# Antibody variants against a BolA family regulator

The target is a BolA family transcriptional regulator from Bdellovibrionales, possibly one domain of it. The site comprises its N-terminus, the helix that follows and nearby loop residues.

Target sequence: MTARELRIREIIEGSLHPTLLEIENESHMHSGPGSETHFKVLVVAPAFEGKSRIDRQRMVNDLLKNEMQTGLHALTQRALTPQEFENQKDALNFISPECRGGSKR

Starting antibody Fv: VH: QITLKESGPTLVKPTQTLTLTCTVSGFSLTSYAVHWIRQPPGKALEWLGVILRRGFTHYNAAFMSRLTITKDNSKNQVVLTMNNMDPVDTATYYCARSEFLTFYFTYWGQGTLVTVSS VL: DIQMTQSPSSLSASVGDRVTITCKASQDISNELAWYQQKPGKAPKLLIYDASTRHTGVPDRFSGSGYGTDFTFTISSLQPEDIATYFCQQYSDAPFTFGQGTKLEIK

Every structure and binding outcome here comes from computation rather than measurement. Numbering runs sequentially along each chain, and antibody residues are marked heavy or light. Each mutant is built on and compared with the current lead, initially the starting design.

## Mutant 1

Problem: Do valine in place of heavy His58 and tyrosine in place of light Asp93 push affinity up or down?

Solution: Neither direction, the prediction suggests, so the lead stays. In CDR-H2, heavy Val58 keeps the contact with target Met1 and reaches target Leu6, which heavy Phe56 loses. In CDR-L3, light Tyr93 removes a negative charge near target Glu36 and hydrogen-bonds to the target's Met1 backbone. Gains and losses may cancel.

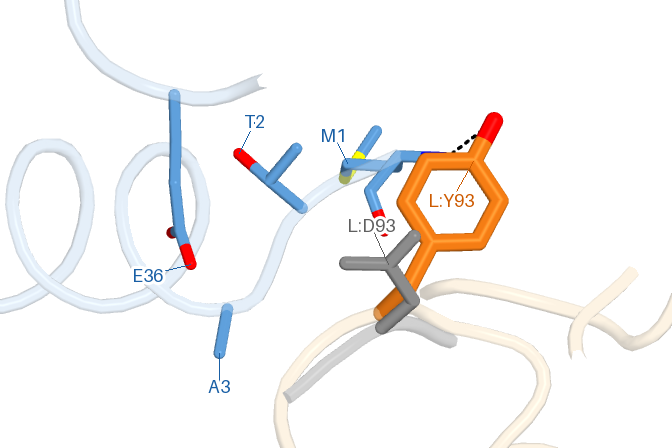
Tyrosine (orange) in place of light Asp93 (gray), with target Met1, Thr2, Ala3 and Glu36 (blue). These views use one predicted model apiece and draw its polar contacts as dashes; the discussion ignores those that don't recur across predictions.

## Mutant 2

Problem: If the binder carried isoleucine in place of heavy Phe56 and leucine in place of light Phe96, would binding strengthen?

Solution: No, predicted binding weakens sharply. In the lead, both rings rest against target Leu6, and heavy Phe56 also meets target Arg9. The mutant cannot be placed reliably; perhaps smaller aliphatic side chains cover this patch poorly.

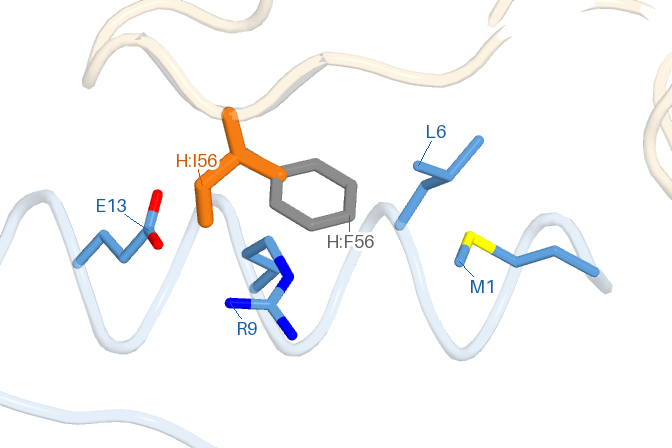
Isoleucine in place of heavy Phe56, overlaid on the lead's pose, with target Met1, Leu6, Arg9 and Glu13.

## Mutant 3

Problem: Do valine in place of heavy Thr57 and asparagine in place of heavy His58 make a better binder?

Solution: No, a far worse one is predicted, with no dependable binding geometry. Heavy Thr57 has no steady target contact in the lead, while heavy His58 lies against target Met1. Asparagine may suit that greasy neighbour poorly, or valine may disturb the loop.

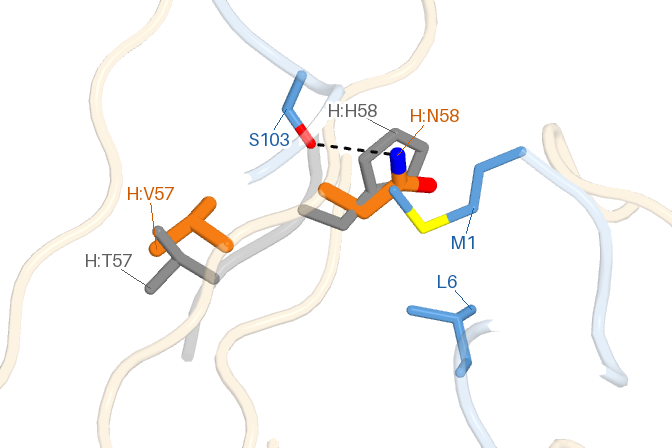
Valine and asparagine in place of heavy Thr57 and His58, with target Met1, Leu6 and Ser103.

## Mutant 4

Problem: Which way does affinity move with leucine in place of heavy Phe56 and serine in place of heavy Leu101?

Solution: Far down, in the model, and the docking becomes uncertain. The lead's heavy Leu101, in CDR-H3, nestles against target Arg7 and Ile11. Small, polar serine probably sacrifices that cover, though losing the heavy Phe56 ring may also matter.

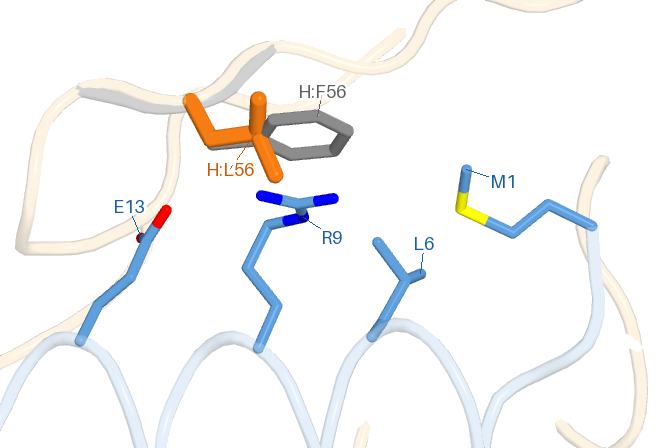
Leucine in place of heavy Phe56, overlaid on the lead's pose, with target Met1, Leu6, Arg9 and Glu13.

## Mutant 5

Problem: With arginine in place of light Ser92 and alanine in place of light Phe96, would binding get stronger?

Solution: No, it is expected to weaken greatly, and no trustworthy complex emerges. In the lead, light Ser92 shares a backbone hydrogen bond with target Ala3. Arginine might crowd that close approach, while alanine probably cannot reach target Leu6.

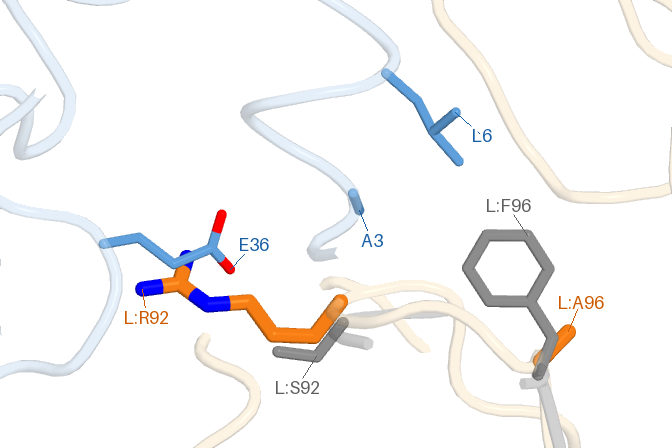
Arginine and alanine in place of light Ser92 and Phe96, with target Ala3, Leu6 and Glu36.

## Mutant 6

Problem: Do histidine in place of heavy Arg54 and tyrosine in place of light Ala94 improve the binder?

Solution: No, it is computed to be much worse, its placement unresolved. The lead's heavy Arg54 lies against target Glu13 and His17, and light Ala94 bonds backbone to backbone with target Met1. Losing positive charge near glutamate or crowding the N-terminus could each hurt.

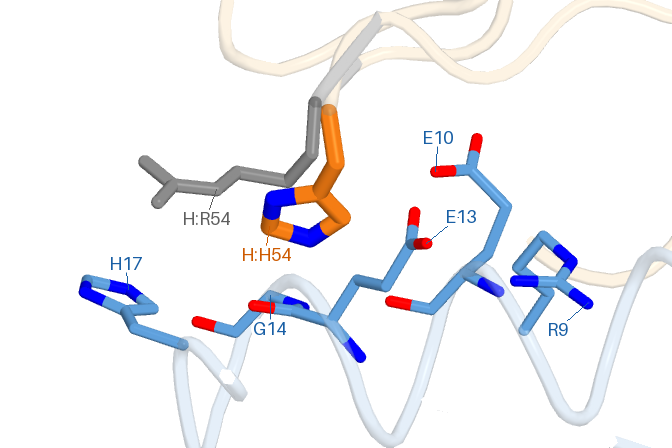
Histidine in place of heavy Arg54, overlaid on the lead's pose, with target Glu13, Gly14 and His17.

## Mutant 7

Problem: Would you expect tyrosine in place of light Glu32 and tryptophan in place of light Ser92 to raise or lower affinity?

Solution: Predicted affinity falls steeply. Light Glu32, in CDR-L1, forms a salt bridge with target Arg7 that tyrosine cannot make, and tryptophan adds bulk near target Ala3. Without a reliable mutant structure, either explanation is tentative.

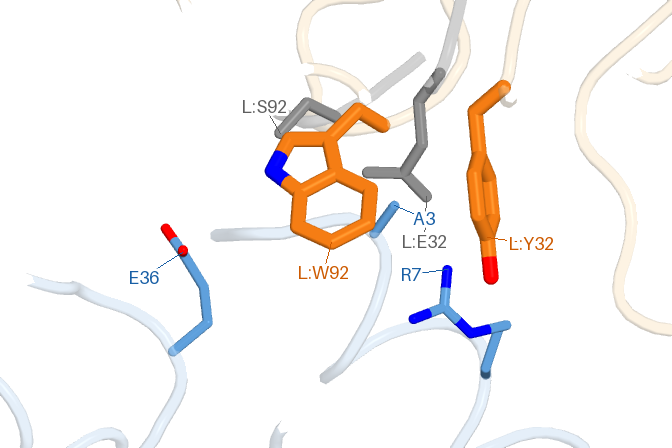
Tyrosine and tryptophan in place of light Glu32 and Ser92, with target Ala3, Arg7 and Glu36.

## Mutant 8

Problem: If the binder carried histidine in place of heavy Leu52 and serine in place of heavy Phe100, would it bind more tightly?

Solution: No, modelled binding is far weaker and the orientation uncertain. In the lead, heavy Leu52 sits against target Arg9 and Glu10, probably suiting their hydrocarbon stems better than a polar ring would. Heavy Phe100 only grazes target Glu10 but might support CDR-H3.

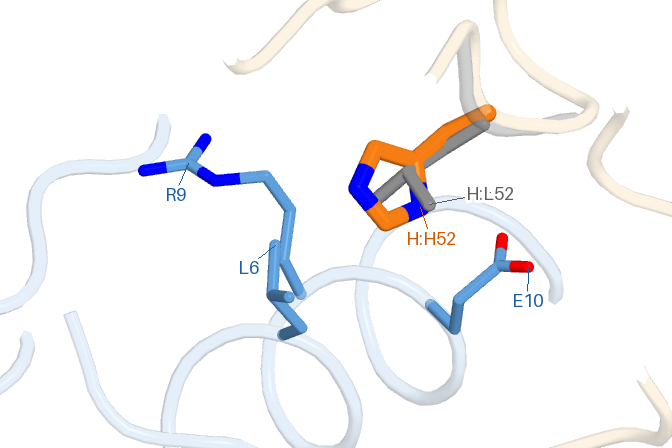
Histidine in place of heavy Leu52, overlaid on the lead's pose, with target Leu6, Arg9 and Glu10.

## Mutant 9

Problem: Do histidine in place of heavy Leu52 and tryptophan in place of heavy Phe103 make a better binder?

Solution: No, a far worse one by prediction, again without a credible complex. The lead's heavy Phe103 fits against target Ala3, Leu6 and Arg7, where tryptophan may be too large. Heavy His52 is now a repeat suspect, though never tested alone.

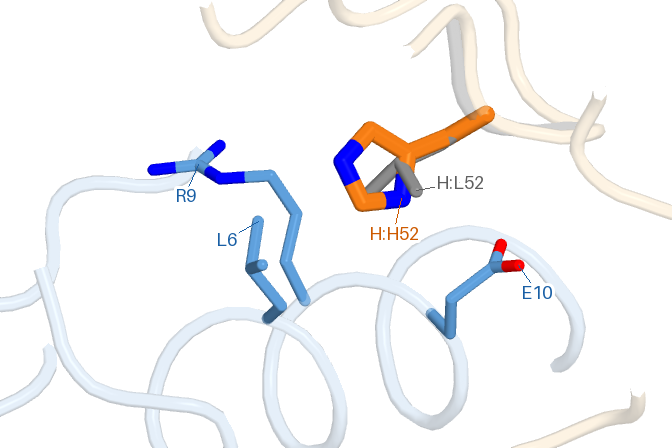
Histidine in place of heavy Leu52, superimposed on the lead's pose, with target Leu6, Arg9 and Glu10.

## Mutant 10

Problem: Do lysine in place of heavy Arg54 and serine in place of light Asp93 push affinity up or down?

Solution: Up, by prediction, and this becomes the current lead. Heavy Lys54 stays against target Glu13 but leaves target His17. Light Ser93 trades contact with target Thr2 for a hydrogen bond to the target's Met1 backbone, and removes the negative charge near target Glu36. That plausibly helps, but similar changes bring no net gain in mutant 1, so neither swap earns sole credit.

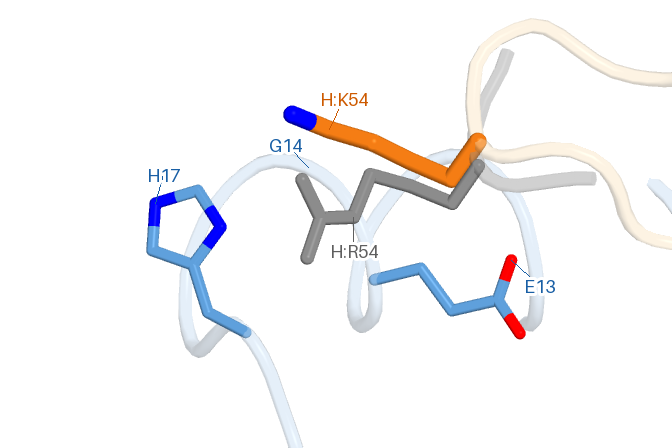
Lysine in place of heavy Arg54, with target Glu13, Gly14 and His17.

## Mutant 11

Problem: With tyrosine in place of heavy Phe100 and alanine in place of light His55, would binding get stronger?

Solution: Yes, computed binding strengthens, and both swaps carry forward. Heavy Tyr100 brushes target Ile11 as well as Glu10, while light position 55, in CDR-L2, has no steady target contact before or after. These contacts do not explain the gain.

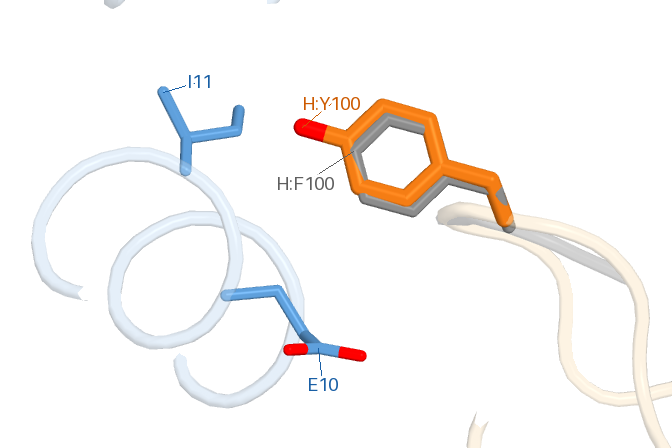
Tyrosine in place of heavy Phe100, with target Glu10 and Ile11.

## Mutant 12

Problem: Do tyrosine in place of light Ser92 and methionine in place of light Ser93 improve the binder?

Solution: No, it is predicted to be worse. Light Tyr92 keeps the backbone bond to target Ala3, hydrogen-bonds to target Ser35 and meets target Glu36. Light Met93 touches target Thr2 but loses the bond to target Met1, which may outweigh the added contacts.

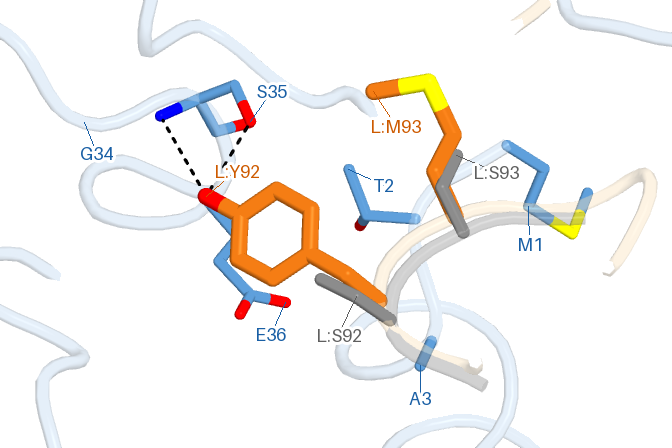
Tyrosine and methionine in place of light Ser92 and Ser93, with target Met1, Thr2, Ala3, Ser35 and Glu36.

## Mutant 13

Problem: Which way does affinity move with aspartate in place of heavy Ser31 and histidine in place of light Tyr91?

Solution: Up, in the model, making this the current lead. Heavy position 31, in CDR-H1, makes no lasting target contact with either residue, and light His91 merely skims target Ala3, as tyrosine does. The contacts leave the cause open.

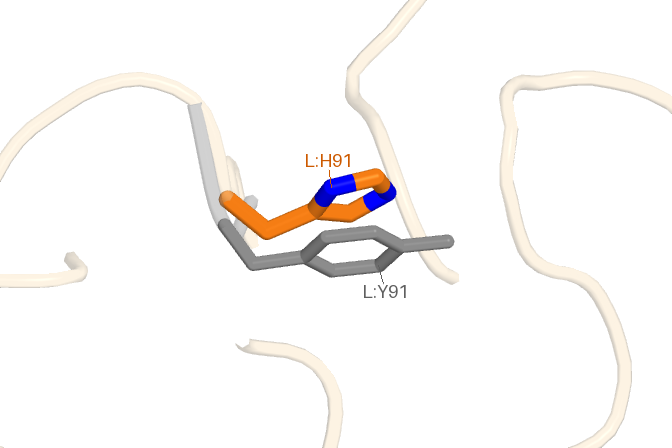
Histidine in place of light Tyr91, with no target residue near enough to draw.

## Mutant 14

Problem: If the binder carried phenylalanine in place of heavy Tyr100 and valine in place of heavy Leu101, would binding strengthen?

Solution: No, it is expected to weaken greatly, with no reliable docking. The lead's heavy Leu101 contacts target Arg7, Glu10 and Ile11, which shorter valine may struggle to reach. Earlier leads dock with heavy Phe100, so valine is the likelier cause, though it is not isolated.

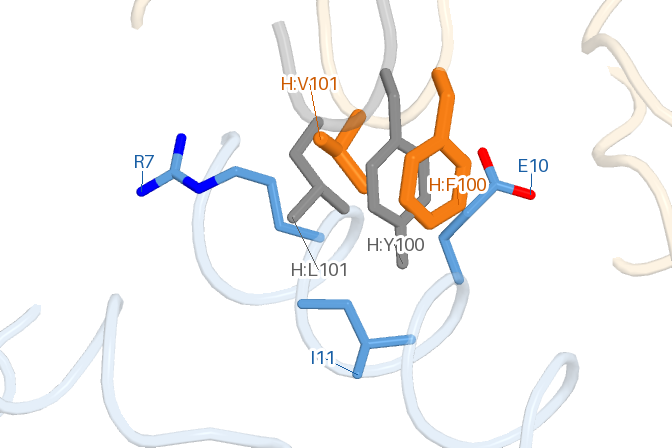
Phenylalanine and valine in place of heavy Tyr100 and Leu101, with target Arg7, Glu10 and Ile11.

## Mutant 15

Problem: Do leucine in place of light Ser92 and glycine in place of light Ser93 make a better binder?

Solution: No, a worse one is predicted. Light Leu92 keeps the backbone bond to target Ala3 and adds contact with target Glu36, but light Gly93 loses the hydrogen bond to target Met1. The salt bridge between light Glu32 and target Arg7 also disappears. Both losses may contribute.

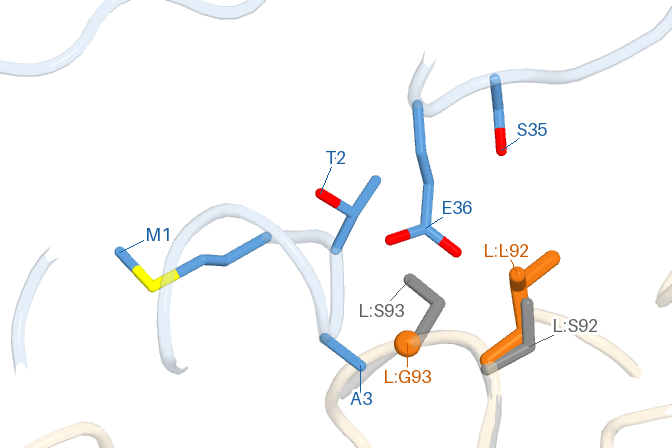
Leucine and glycine in place of light Ser92 and Ser93, with target Met1, Thr2, Ala3, Ser35 and Glu36.

## What this target wants

Mutant 13 ranks best overall, with predicted binding far better than the start's. It carries heavy Asp31, Lys54 and Tyr100, and light Ala55, His91 and Ser93.

Final sequence: VH: QITLKESGPTLVKPTQTLTLTCTVSGFSLTDYAVHWIRQPPGKALEWLGVILRKGFTHYNAAFMSRLTITKDNSKNQVVLTMNNMDPVDTATYYCARSEYLTFYFTYWGQGTLVTVSS VL: DIQMTQSPSSLSASVGDRVTITCKASQDISNELAWYQQKPGKAPKLLIYDASTRATGVPDRFSGSGYGTDFTFTISSLQPEDIATYFCQQHSSAPFTFGQGTKLEIK

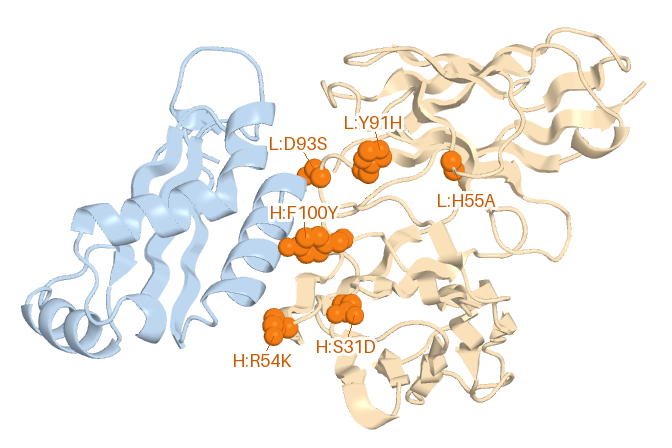
The final complex, target pale blue and binder pale orange, with side chains that differ from the start as orange spheres.

The predictions favor hydrophobic cover along the target helix: phenylalanines at heavy 56, heavy 103 and light 96 around target Leu6, and leucines at heavy 52 and 101 beside target Glu10. They also favor complementary charges, with heavy Arg53 bridging to target Glu10, light Glu32 bridging to target Arg7, and heavy Lys54 beside target Glu13.

At the target's N-terminus, they favor heavy His58 against Met1 and small residues at light 92 to 94, hydrogen-bonded to the target's Ala3 and Met1 backbones. Because every swap comes paired, single-position rules remain inferences. The predictions nonetheless argue against resizing the three phenylalanines, making the two leucines shorter or polar, losing the salt bridge to target Arg7, adding bulk at light 92 or 94, or giving up the hydrogen bond from light 93.